# Design review: a three-helix minibinder against a DUF218 domain protein

The target is a DUF218 domain-containing protein from Eubacteriales, and the binder is a 72-residue minibinder. All structures and outcomes here were computed with a model that scores the interface; nothing was measured in a laboratory.

Target sequence: MNQKFLEQLTEFIFVEDLPEKADIIFIPGSGFPQLAEEAAGLYHRGYAPYILPSGRYSILTGHFGGVQEKAWMYPGDYETEWEFLKEVLIKQQVPEKAVLKEDQATYTYENAIYSRKVTDSLGMEIHRAILCCKPYHARRSLLYYQLLFPDTRFLVCPVRESDVTRENWFLTEKGTKIVLGEIERIGIQFHDIMREMRENDAAENSPK

Starting design: MSLFSGMSEEEFLEEVIQQTAARKAEMADLLKRAGFKNLQELAAEVDDIEDAFDALRILRRRVRDRDGDDDR

Predicted structure:
Amino acid sequence: MNQKFLEQLTEFIFVEDLPEKADIIFIPGSGFPQLAEEAAGLYHRGYAPYILPSGRYSILTGHFGGVQEKAWMYPGDYETEWEFLKEVLIKQQVPEKAVLKEDQATYTYENAIYSRKVTDSLGMEIHRAILCCKPYHARRSLLYYQLLFPDTRFLVCPVRESDVTRENWFLTEKGTKIVLGEIERIGIQFHDIMREMRENDAAENSPK
Amino acid sequence: MSLFSGMSEEEFLEEVIQQTAARKAEMADLLKRAGFKNLQELAAEVDDIEDAFDALRILRRRVRDRDGDDDR
């Protein structure tokens, strides 16, 4: 990588931390089993006592779009992303009681919102959390989870299996579109979130 | 540093839950006004759409363009 803008965009998007002992592992919803496989590996290495896979299905499809890779390992008809990711965790030998449930979220912001609702309903205090995500979604996922868990220290542990990586994203039109698309979405979506919050805060503080 | 100085964490969570519901309600209305049966039809017609924020932006623009200018 020979230009500073590539280095800076790469470092911004492809967040990656060494794992540390945490209270929970979060998995934003996906049809890719690797997210849950990575989480299971971290669980078995003793990094967290609970895993919360989160997701119903994409709001765009209105149904679970199917197992995206390794379908021969995970045969079944799944109604939600949560149900699929739970099955991956169970096949990876995670005990059922360690797998928490969030099956209503239909996009990444809702993954964070409803995950906070679940941990609140269980009376959990989350001081440290691991986030298992696709490597090129790392920054946007982290920003959403940090917004809903402002007192939590996050460790981002992205899946290692991806065709779009820190080393190759800028070498293809596909990788370029994906990574620059993430940057654009962060700008656009947080603009909307910030506007909504400013407007609501002004209304709450207005004299009657 | 706080953008939401007048809001507790509990109030913030309730607010964002309400906003995600309102976002979905607005999308349903705009889909009808833009002539789509559902988000799947919209997603089949456009590129680079991933979530509710993208869908809502596209739908707002299409309804504005279809309904024309309010200056008449």

The starting design was modelled with helix 1 lying across target helices. Its Phe12 rested on the target's Leu147 and Met197, Leu13 lay against Arg116, and Glu9 formed a salt bridge with Arg116. Farther along, Arg23 and Lys24 paired with target Glu196 and Glu110. Helix 3 placed Phe53 among Tyr107, Tyr109, Gln189, Asp192 and Ile193, while the loop before it set Asp51 against Arg140. The target surface is therefore mixed: greasy patches bordered by charges of both signs.

## Step 1: p.Arg23Glu and p.Phe53Gln

Arg23, on helix 1, formed a hydrogen bond with target Tyr107 and a salt bridge with Glu196. Phe53, on helix 3, filled the mixed pocket described above. The two swaps together were predicted to be harmless, with binding about level, so the starting design stayed the current lead. Glu23 only grazed Tyr107, but Gln53 kept contact with Tyr107 and Gln189 and gained hydrogen bonds to Tyr144 and Gln189. Those polar contacts may have offset the lost salt bridge.

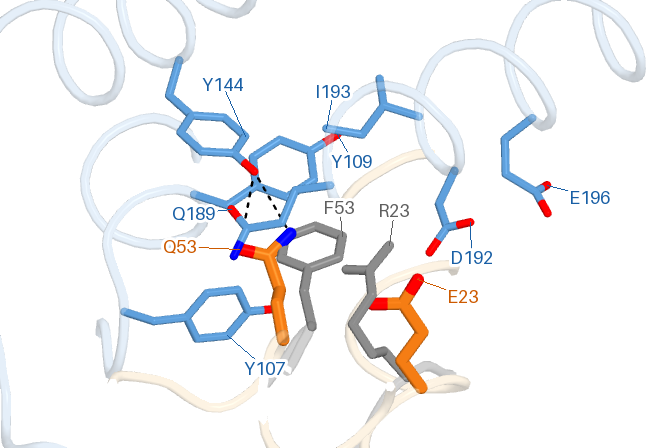
Close-up of p.Phe53Gln and p.Arg23Glu near target Tyr107, Tyr144, Gln189 and Glu196, with the old side chains gray, the new ones orange and the target's residues blue. Only one of the repeated predictions is pictured each time, with dashes for its possible hydrogen bonds; the text follows the consensus of the predictions, so the two can differ.

## Step 2: p.Phe12Trp, p.Leu13Ser and p.Arg23Met

All three swaps fell on helix 1. Phe12 sat on target Leu147 and Met197, Leu13 covered Arg116, and Arg23 held its salt bridge with Glu196. The trio was predicted to weaken binding, and the lead did not change. The model gave no reliable placement for the variant, so its new contacts are unknown. A plausible reason is the loss of greasy surface at 13 and of charge at 23, though the swaps cannot be separated.

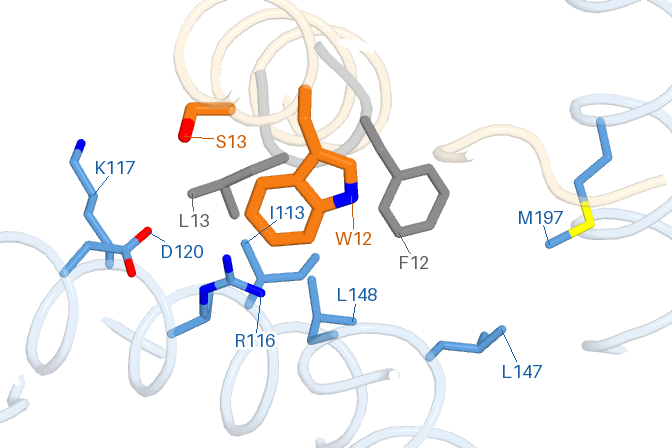
Close-up of p.Phe12Trp and p.Leu13Ser near target Arg116, Leu147 and Met197.

## Step 3: p.Glu15Asp and p.Gln19Asn

Glu15 and Gln19 also lay on helix 1, touching target Asn200 and Glu196 respectively. Each swap shortened a side chain while keeping its character. The pair came out ahead in the prediction, and both Asp15 and Asn19 were carried into the current lead. Asn19 kept its contact with Glu196 and added a hydrogen bond to Asn200, a likely contributor. Asp15 still touched Asn200 but now lay near Glu204, a like charge that left something to improve.

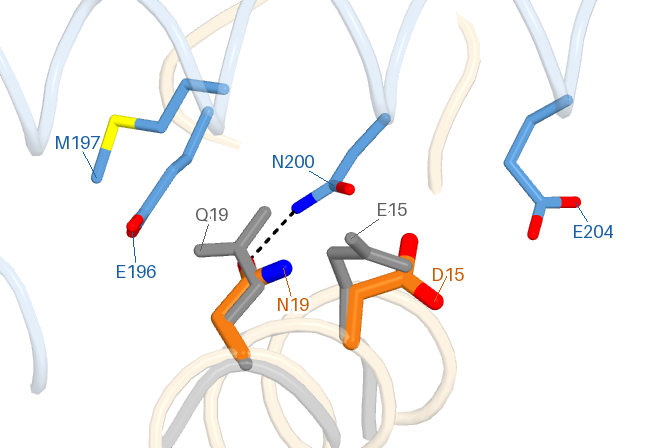
Close-up of p.Gln19Asn and p.Glu15Asp near target Glu196, Asn200 and Glu204.

## Step 4: p.Glu11Arg, p.Phe12Lys and p.Ala55Gly

Glu11 sat close to target Glu204, an unfavorable pairing of like charges. Phe12 held its place on Leu147 and Met197, and Ala55, on helix 3, had no steady target contact. Together the swaps were strongly disfavored by the calculation, and the current lead stood. No dependable pose was returned. Arginine at 11 might have been expected to suit Glu204, so the likelier problem was a charged lysine replacing an aromatic ring on a greasy patch.

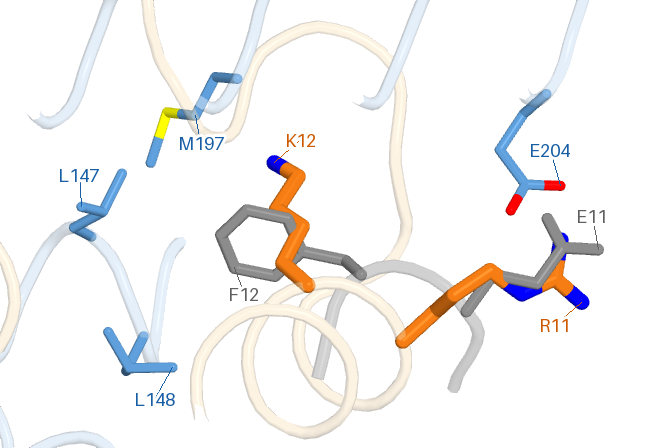
Close-up of p.Phe12Lys and p.Glu11Arg, laid onto the earlier design's pose, near target Leu147, Met197 and Glu204.

## Step 5: p.Asp15Arg, p.Val16Gln and p.Phe53Thr

Asp15 touched target Asn200 and crowded Glu204. Val16, the next residue on helix 1, rested on Ile113, and Phe53 still contacted Tyr107, Tyr109, Gln189 and Ile193. This set brought a large predicted gain, and all three swaps entered the current lead. Arg15 formed a hydrogen bond with Asn200, Gln16 bonded to Tyr109 while still covering Ile113, and Thr53 settled on Ile188 and Gln189. Removing a negative charge beside Glu204 probably helped, but the gain belongs to the set.

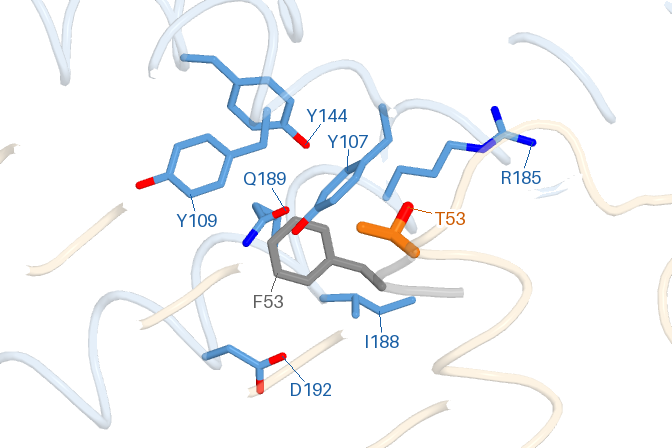
Close-up of p.Phe53Thr near target Tyr107, Ile188 and Gln189.

## Step 6: p.Leu3Phe, p.Glu9Asn and p.Glu50Arg

Leu3, in the N-terminal loop, lay on target Met194 and Met197. Glu9, early in helix 1, bridged to Arg116 and touched Pro150, with Asp151 uncomfortably near. Glu50, in the loop before helix 3, lay against Arg185. The combination was predicted to weaken binding, so the lead was retained. Phe3 kept only Met194, Asn9 gained a hydrogen bond to Asp151 but gave up the salt bridge, and Arg50 moved to Ile178. Losing negative charge beside the target's arginines is the likeliest cost.

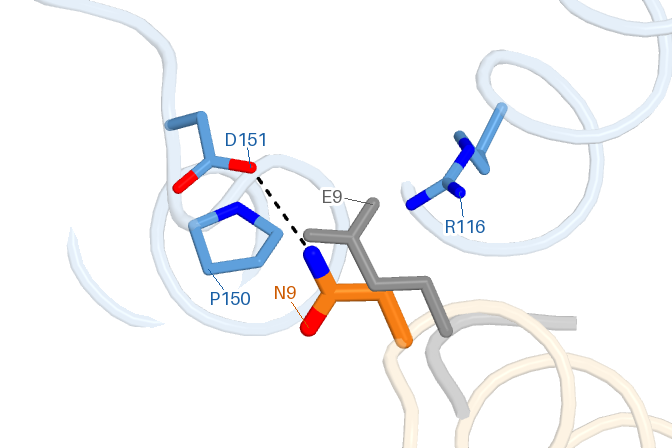
Close-up of p.Glu9Asn near target Arg116, Pro150 and Asp151.

## Step 7: p.Leu3Val, p.Gln16Met and p.Arg57Leu

Leu3 again covered the two methionines. Gln16 combined its hydrogen bond to target Tyr109 with contact on Ile113, and Arg57, on helix 3, formed a salt bridge with Glu184 while resting on Ile188. These swaps came out behind in the prediction and were not kept. Val3 hardly reached Met197. Met16 spread over Ile113, Leu148 and Met197, and Leu57 still touched Glu184 and Ile188, but neither could replace the lost polar bonds, which may explain the decline.

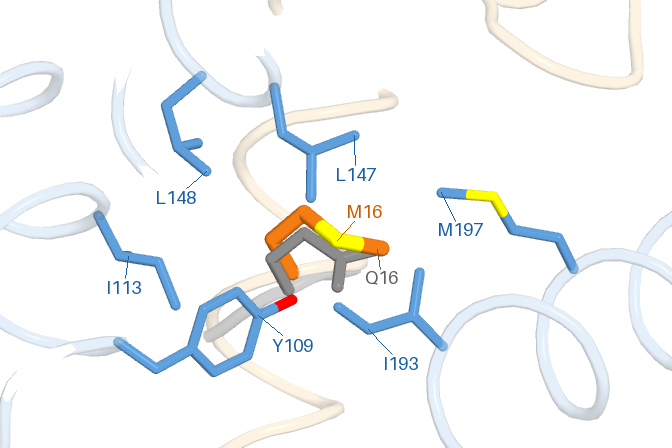
Close-up of p.Gln16Met near target Tyr109, Ile113, Leu148 and Met197.

## Step 8: p.Ile17Leu and p.Asn19Glu

Ile17 rested on target Tyr114, and Asn19 on Glu196, both from helix 1. The calculation disfavored the pair, leaving the current lead in place. Leu17 kept Tyr114 and added Ile113, so it lost little contact of its own. Glu19, however, sat near both Asp192 and Glu196. Repulsion between these negative charges is the simplest explanation, although Leu13 also lost contacts with Ile113 and Lys117.

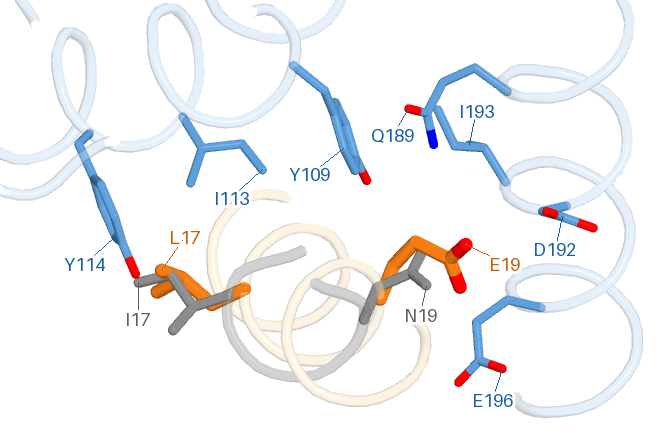
Close-up of p.Asn19Glu and p.Ile17Leu near target Ile113, Tyr114, Asp192 and Glu196.

## Step 9: p.Leu13Asp, p.Asp48Glu and p.Leu56Phe

Leu13 lay across target Ile113, Arg116 and Lys117. Asp48, in the loop before helix 3, paired with Lys177, while Leu56 only brushed Asp192. A large predicted loss followed, and none of the swaps was adopted. The model could not place this variant with confidence. Aspartate could in principle have suited the nearby Arg116 and Lys117, but it could not supply leucine's greasy contact with Ile113, a probable part of the damage.

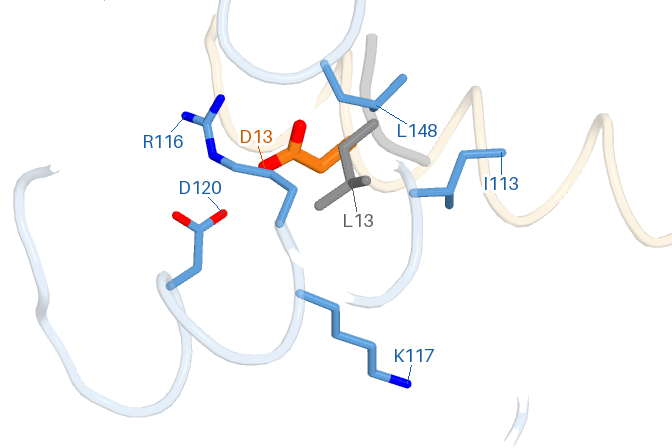
Close-up of p.Leu13Asp near target Ile113, Arg116 and Lys117.

## Step 10: p.Phe12Trp and p.Gln40Arg

Phe12 now touched target Leu147, Leu148 and Met197. Gln40, on helix 2, lay on Thr61 and formed a hydrogen bond to that residue's backbone. This pair was predicted to be very harmful, and the lead stayed put. Trp12 kept Leu147 and Met197 but lost Leu148; Arg40 preserved the backbone bond but not the packing. The larger ring may have fitted the patch poorly, yet these modest contact changes do not fully account for so large a drop.

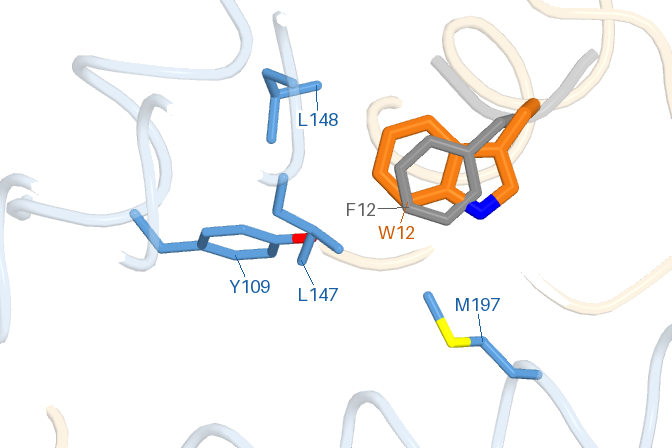
Close-up of p.Phe12Trp near target Leu147, Leu148 and Met197.

## Step 11: p.Leu39Ile, p.Ala52Glu and p.Ala55His

Leu39, on helix 2, rested on target Ile59. On helix 3, Ala52 touched Tyr107 and Ala55 just reached Leu60. Binding was predicted to fall sharply with all three swaps, so the current lead was unchanged. Yet Ile39 added Leu60, Glu52 touched Ile59 and Tyr107, and His55 lay on Leu60. Gln40 lost its bond to the backbone of Thr61, perhaps a sign of a disturbed edge, but the contacts otherwise leave the loss unexplained.

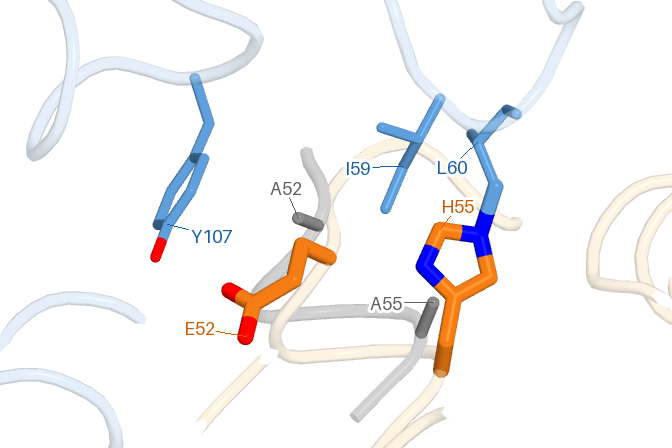
Close-up of p.Ala52Glu and p.Ala55His near target Ile59, Leu60 and Tyr107.

## Step 12: p.Arg15Leu, p.Met27Leu and p.Glu50Tyr

Arg15 held its hydrogen bond to target Asn200, Met27 lightly touched Ile59 from farther down helix 1, and Glu50 lay against Arg185. The swaps were predicted to weaken binding greatly, and the lead survived. Leu15 made only slight contact with Met197, Leu27 behaved much like methionine, and Tyr50 stayed on Arg185 without its predecessor's charge. The loss of arginine's polar reach at 15, in a neighborhood that includes Glu204, is a reasonable suspect.

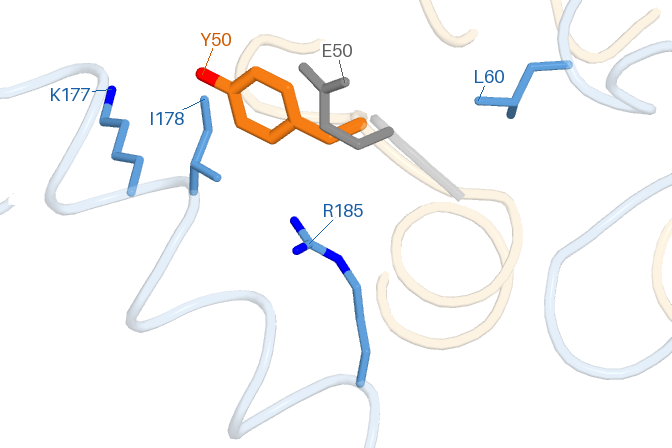
Close-up of p.Glu50Tyr near target Lys177, Ile178 and Arg185.

## Step 13: p.Phe4Met, p.Gln40Val and p.Arg60Phe

Phe4, in the N-terminal loop, rested on target Met197. Gln40 bonded to the backbone of Thr61, and Arg60, on helix 3, paired with Asp192 despite Arg195 nearby. The calculation strongly disfavored this set, which was set aside. Its modelled position was too uncertain to read contacts from. Valine cannot make glutamine's side-chain hydrogen bond, and phenylalanine cannot make arginine's salt bridge; either loss could have contributed.

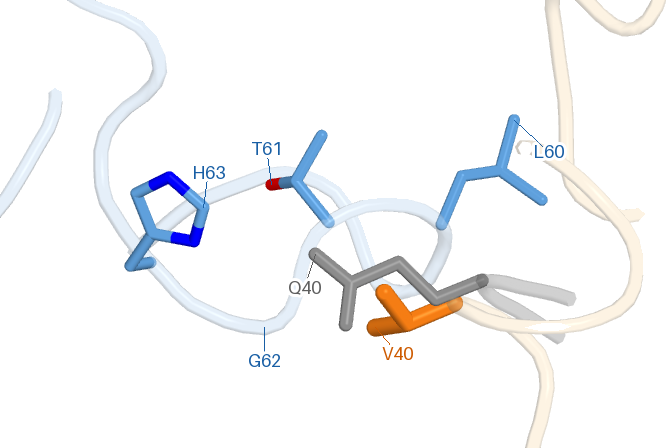
Close-up of p.Gln40Val near target Leu60, Thr61, Gly62 and His63.

## Step 14: p.Ile17Glu, p.Ile49Val and p.Ala52Glu

Ile17 sat on target Tyr114, Ile49 on Leu60 from the loop before helix 3, and Ala52 on Tyr107. This combination was predicted to strengthen binding, and Glu17, Val49 and Glu52 all joined the current lead. Glu17 formed a salt bridge with Lys117, Val49 kept Leu60, and Glu52 made hydrogen bonds to the backbone of Thr108 and Tyr109. The new polar contacts probably helped, though their shares are unknown. Glu52 had also appeared in Step 11's losing set, so its value may depend on its companions.

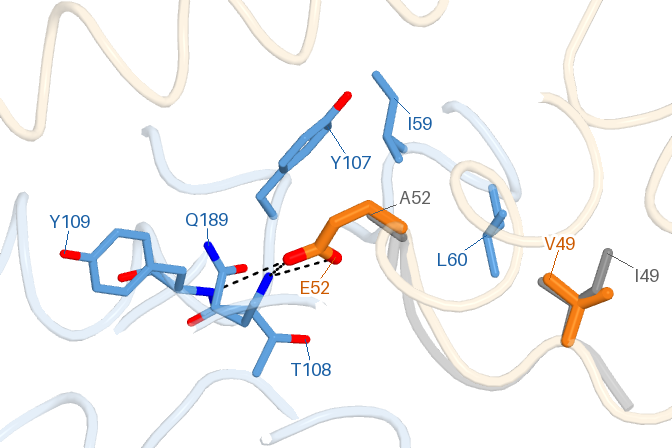
Close-up of p.Ala52Glu and p.Ile49Val near target Leu60, Tyr107, Thr108 and Tyr109.

## Step 15: p.Asn19Phe, p.Thr20Ser and p.Arg23Tyr

On helix 1, Asn19 touched target Glu196, Thr20 touched Tyr109 and both touched and hydrogen-bonded Glu110, and Arg23 bridged to Glu196 beside Asp192. The prediction put this variant about level with the current lead, which was kept. Phe19 reached Tyr109, Asp192, Ile193 and Glu196; Ser20 bonded to Tyr107 and Glu110; Tyr23 lay on Tyr107 and Gln189. Added aromatic contact may have balanced the lost salt bridge.

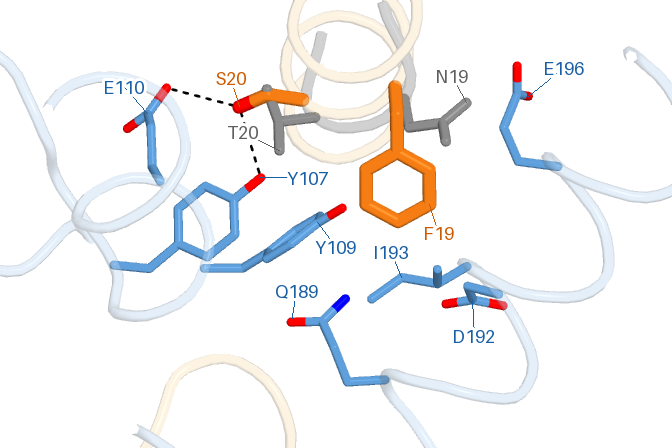
Close-up of p.Asn19Phe and p.Thr20Ser near target Tyr107, Tyr109, Glu110 and Ile193.

## Step 16: p.Ser2Asn, p.Asn19Phe and p.Thr20Ser

Here Arg23 remained, while Asn19 and Thr20 began with the same contacts as in the previous step. Ser2, near the N-terminus, had no lasting target contact. This version came out behind in the prediction, so the lead from Step 14 held. Phe19 and Ser20 repeated their earlier contacts, Asn2 still touched nothing steadily, and Arg23 shifted its salt bridge from Glu196 to Asp192. The contacts do not clearly explain why this set fared worse than the one with Tyr23.

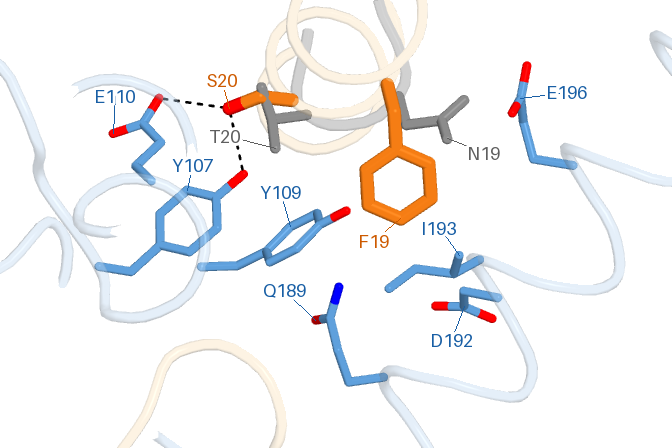
Close-up of p.Asn19Phe and p.Thr20Ser near target Tyr109, Glu110, Asp192 and Glu196.

## The final lead

The best design overall was the Step 14 lead. Relative to the start it carried Arg15, Gln16, Glu17, Asn19, Val49, Glu52 and Thr53, and its predicted gain over the start was large.

Final design: MSLFSGMSEEEFLERQEQNTAARKAEMADLLKRAGFKNLQELAAEVDDVEDETDALRILRRRVRDRDGDDDR

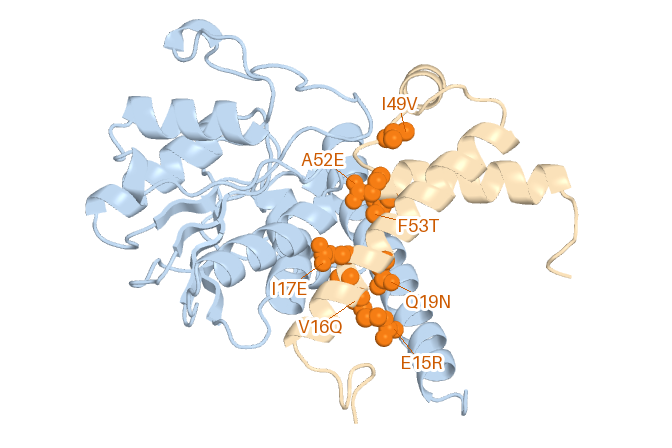
The whole final complex, with the target pale blue, the binder pale orange, and the side chains that differ from the start shown as orange spheres.

## What this target wants from a binder

The predictions favored a greasy anchor on helix 1: Phe12 against target Leu147 and Met197, and Leu13 against Ile113. Every set that replaced either residue fell behind, whether with tryptophan or lysine at 12, or serine or aspartate at 13, though always alongside other swaps. Leu3 and Phe4 extended this contact onto Met194 and Met197, and sets altering them also lost.

Around that anchor, the predictions favored charge matched to the target. Arginine at 15 suited the surroundings of Asn200 and Glu204, while Glu9 and Glu17 suited Arg116 and Lys117. Extra negative charge at 19, near Asp192 and Glu196, is best avoided; asparagine fared better there. Gln16 paired a hydrogen bond to Tyr109 with cover for Ile113. Position 23 looked more tolerant, since sets with glutamate or tyrosine there held level.

At the other edge, Gln40 is worth keeping for its bond to the backbone of Thr61, as both sets that replaced it lost heavily. Glu50, Arg57 and Arg60 also merit caution, having been changed only in losing sets. Position 53 did not need its original aromatic ring: glutamine held level and threonine joined a large gain. Glu52 offers backbone hydrogen bonds, but its mixed record calls for testing it alone. Because the swaps came in groups, these remain predicted preferences, not proven rules.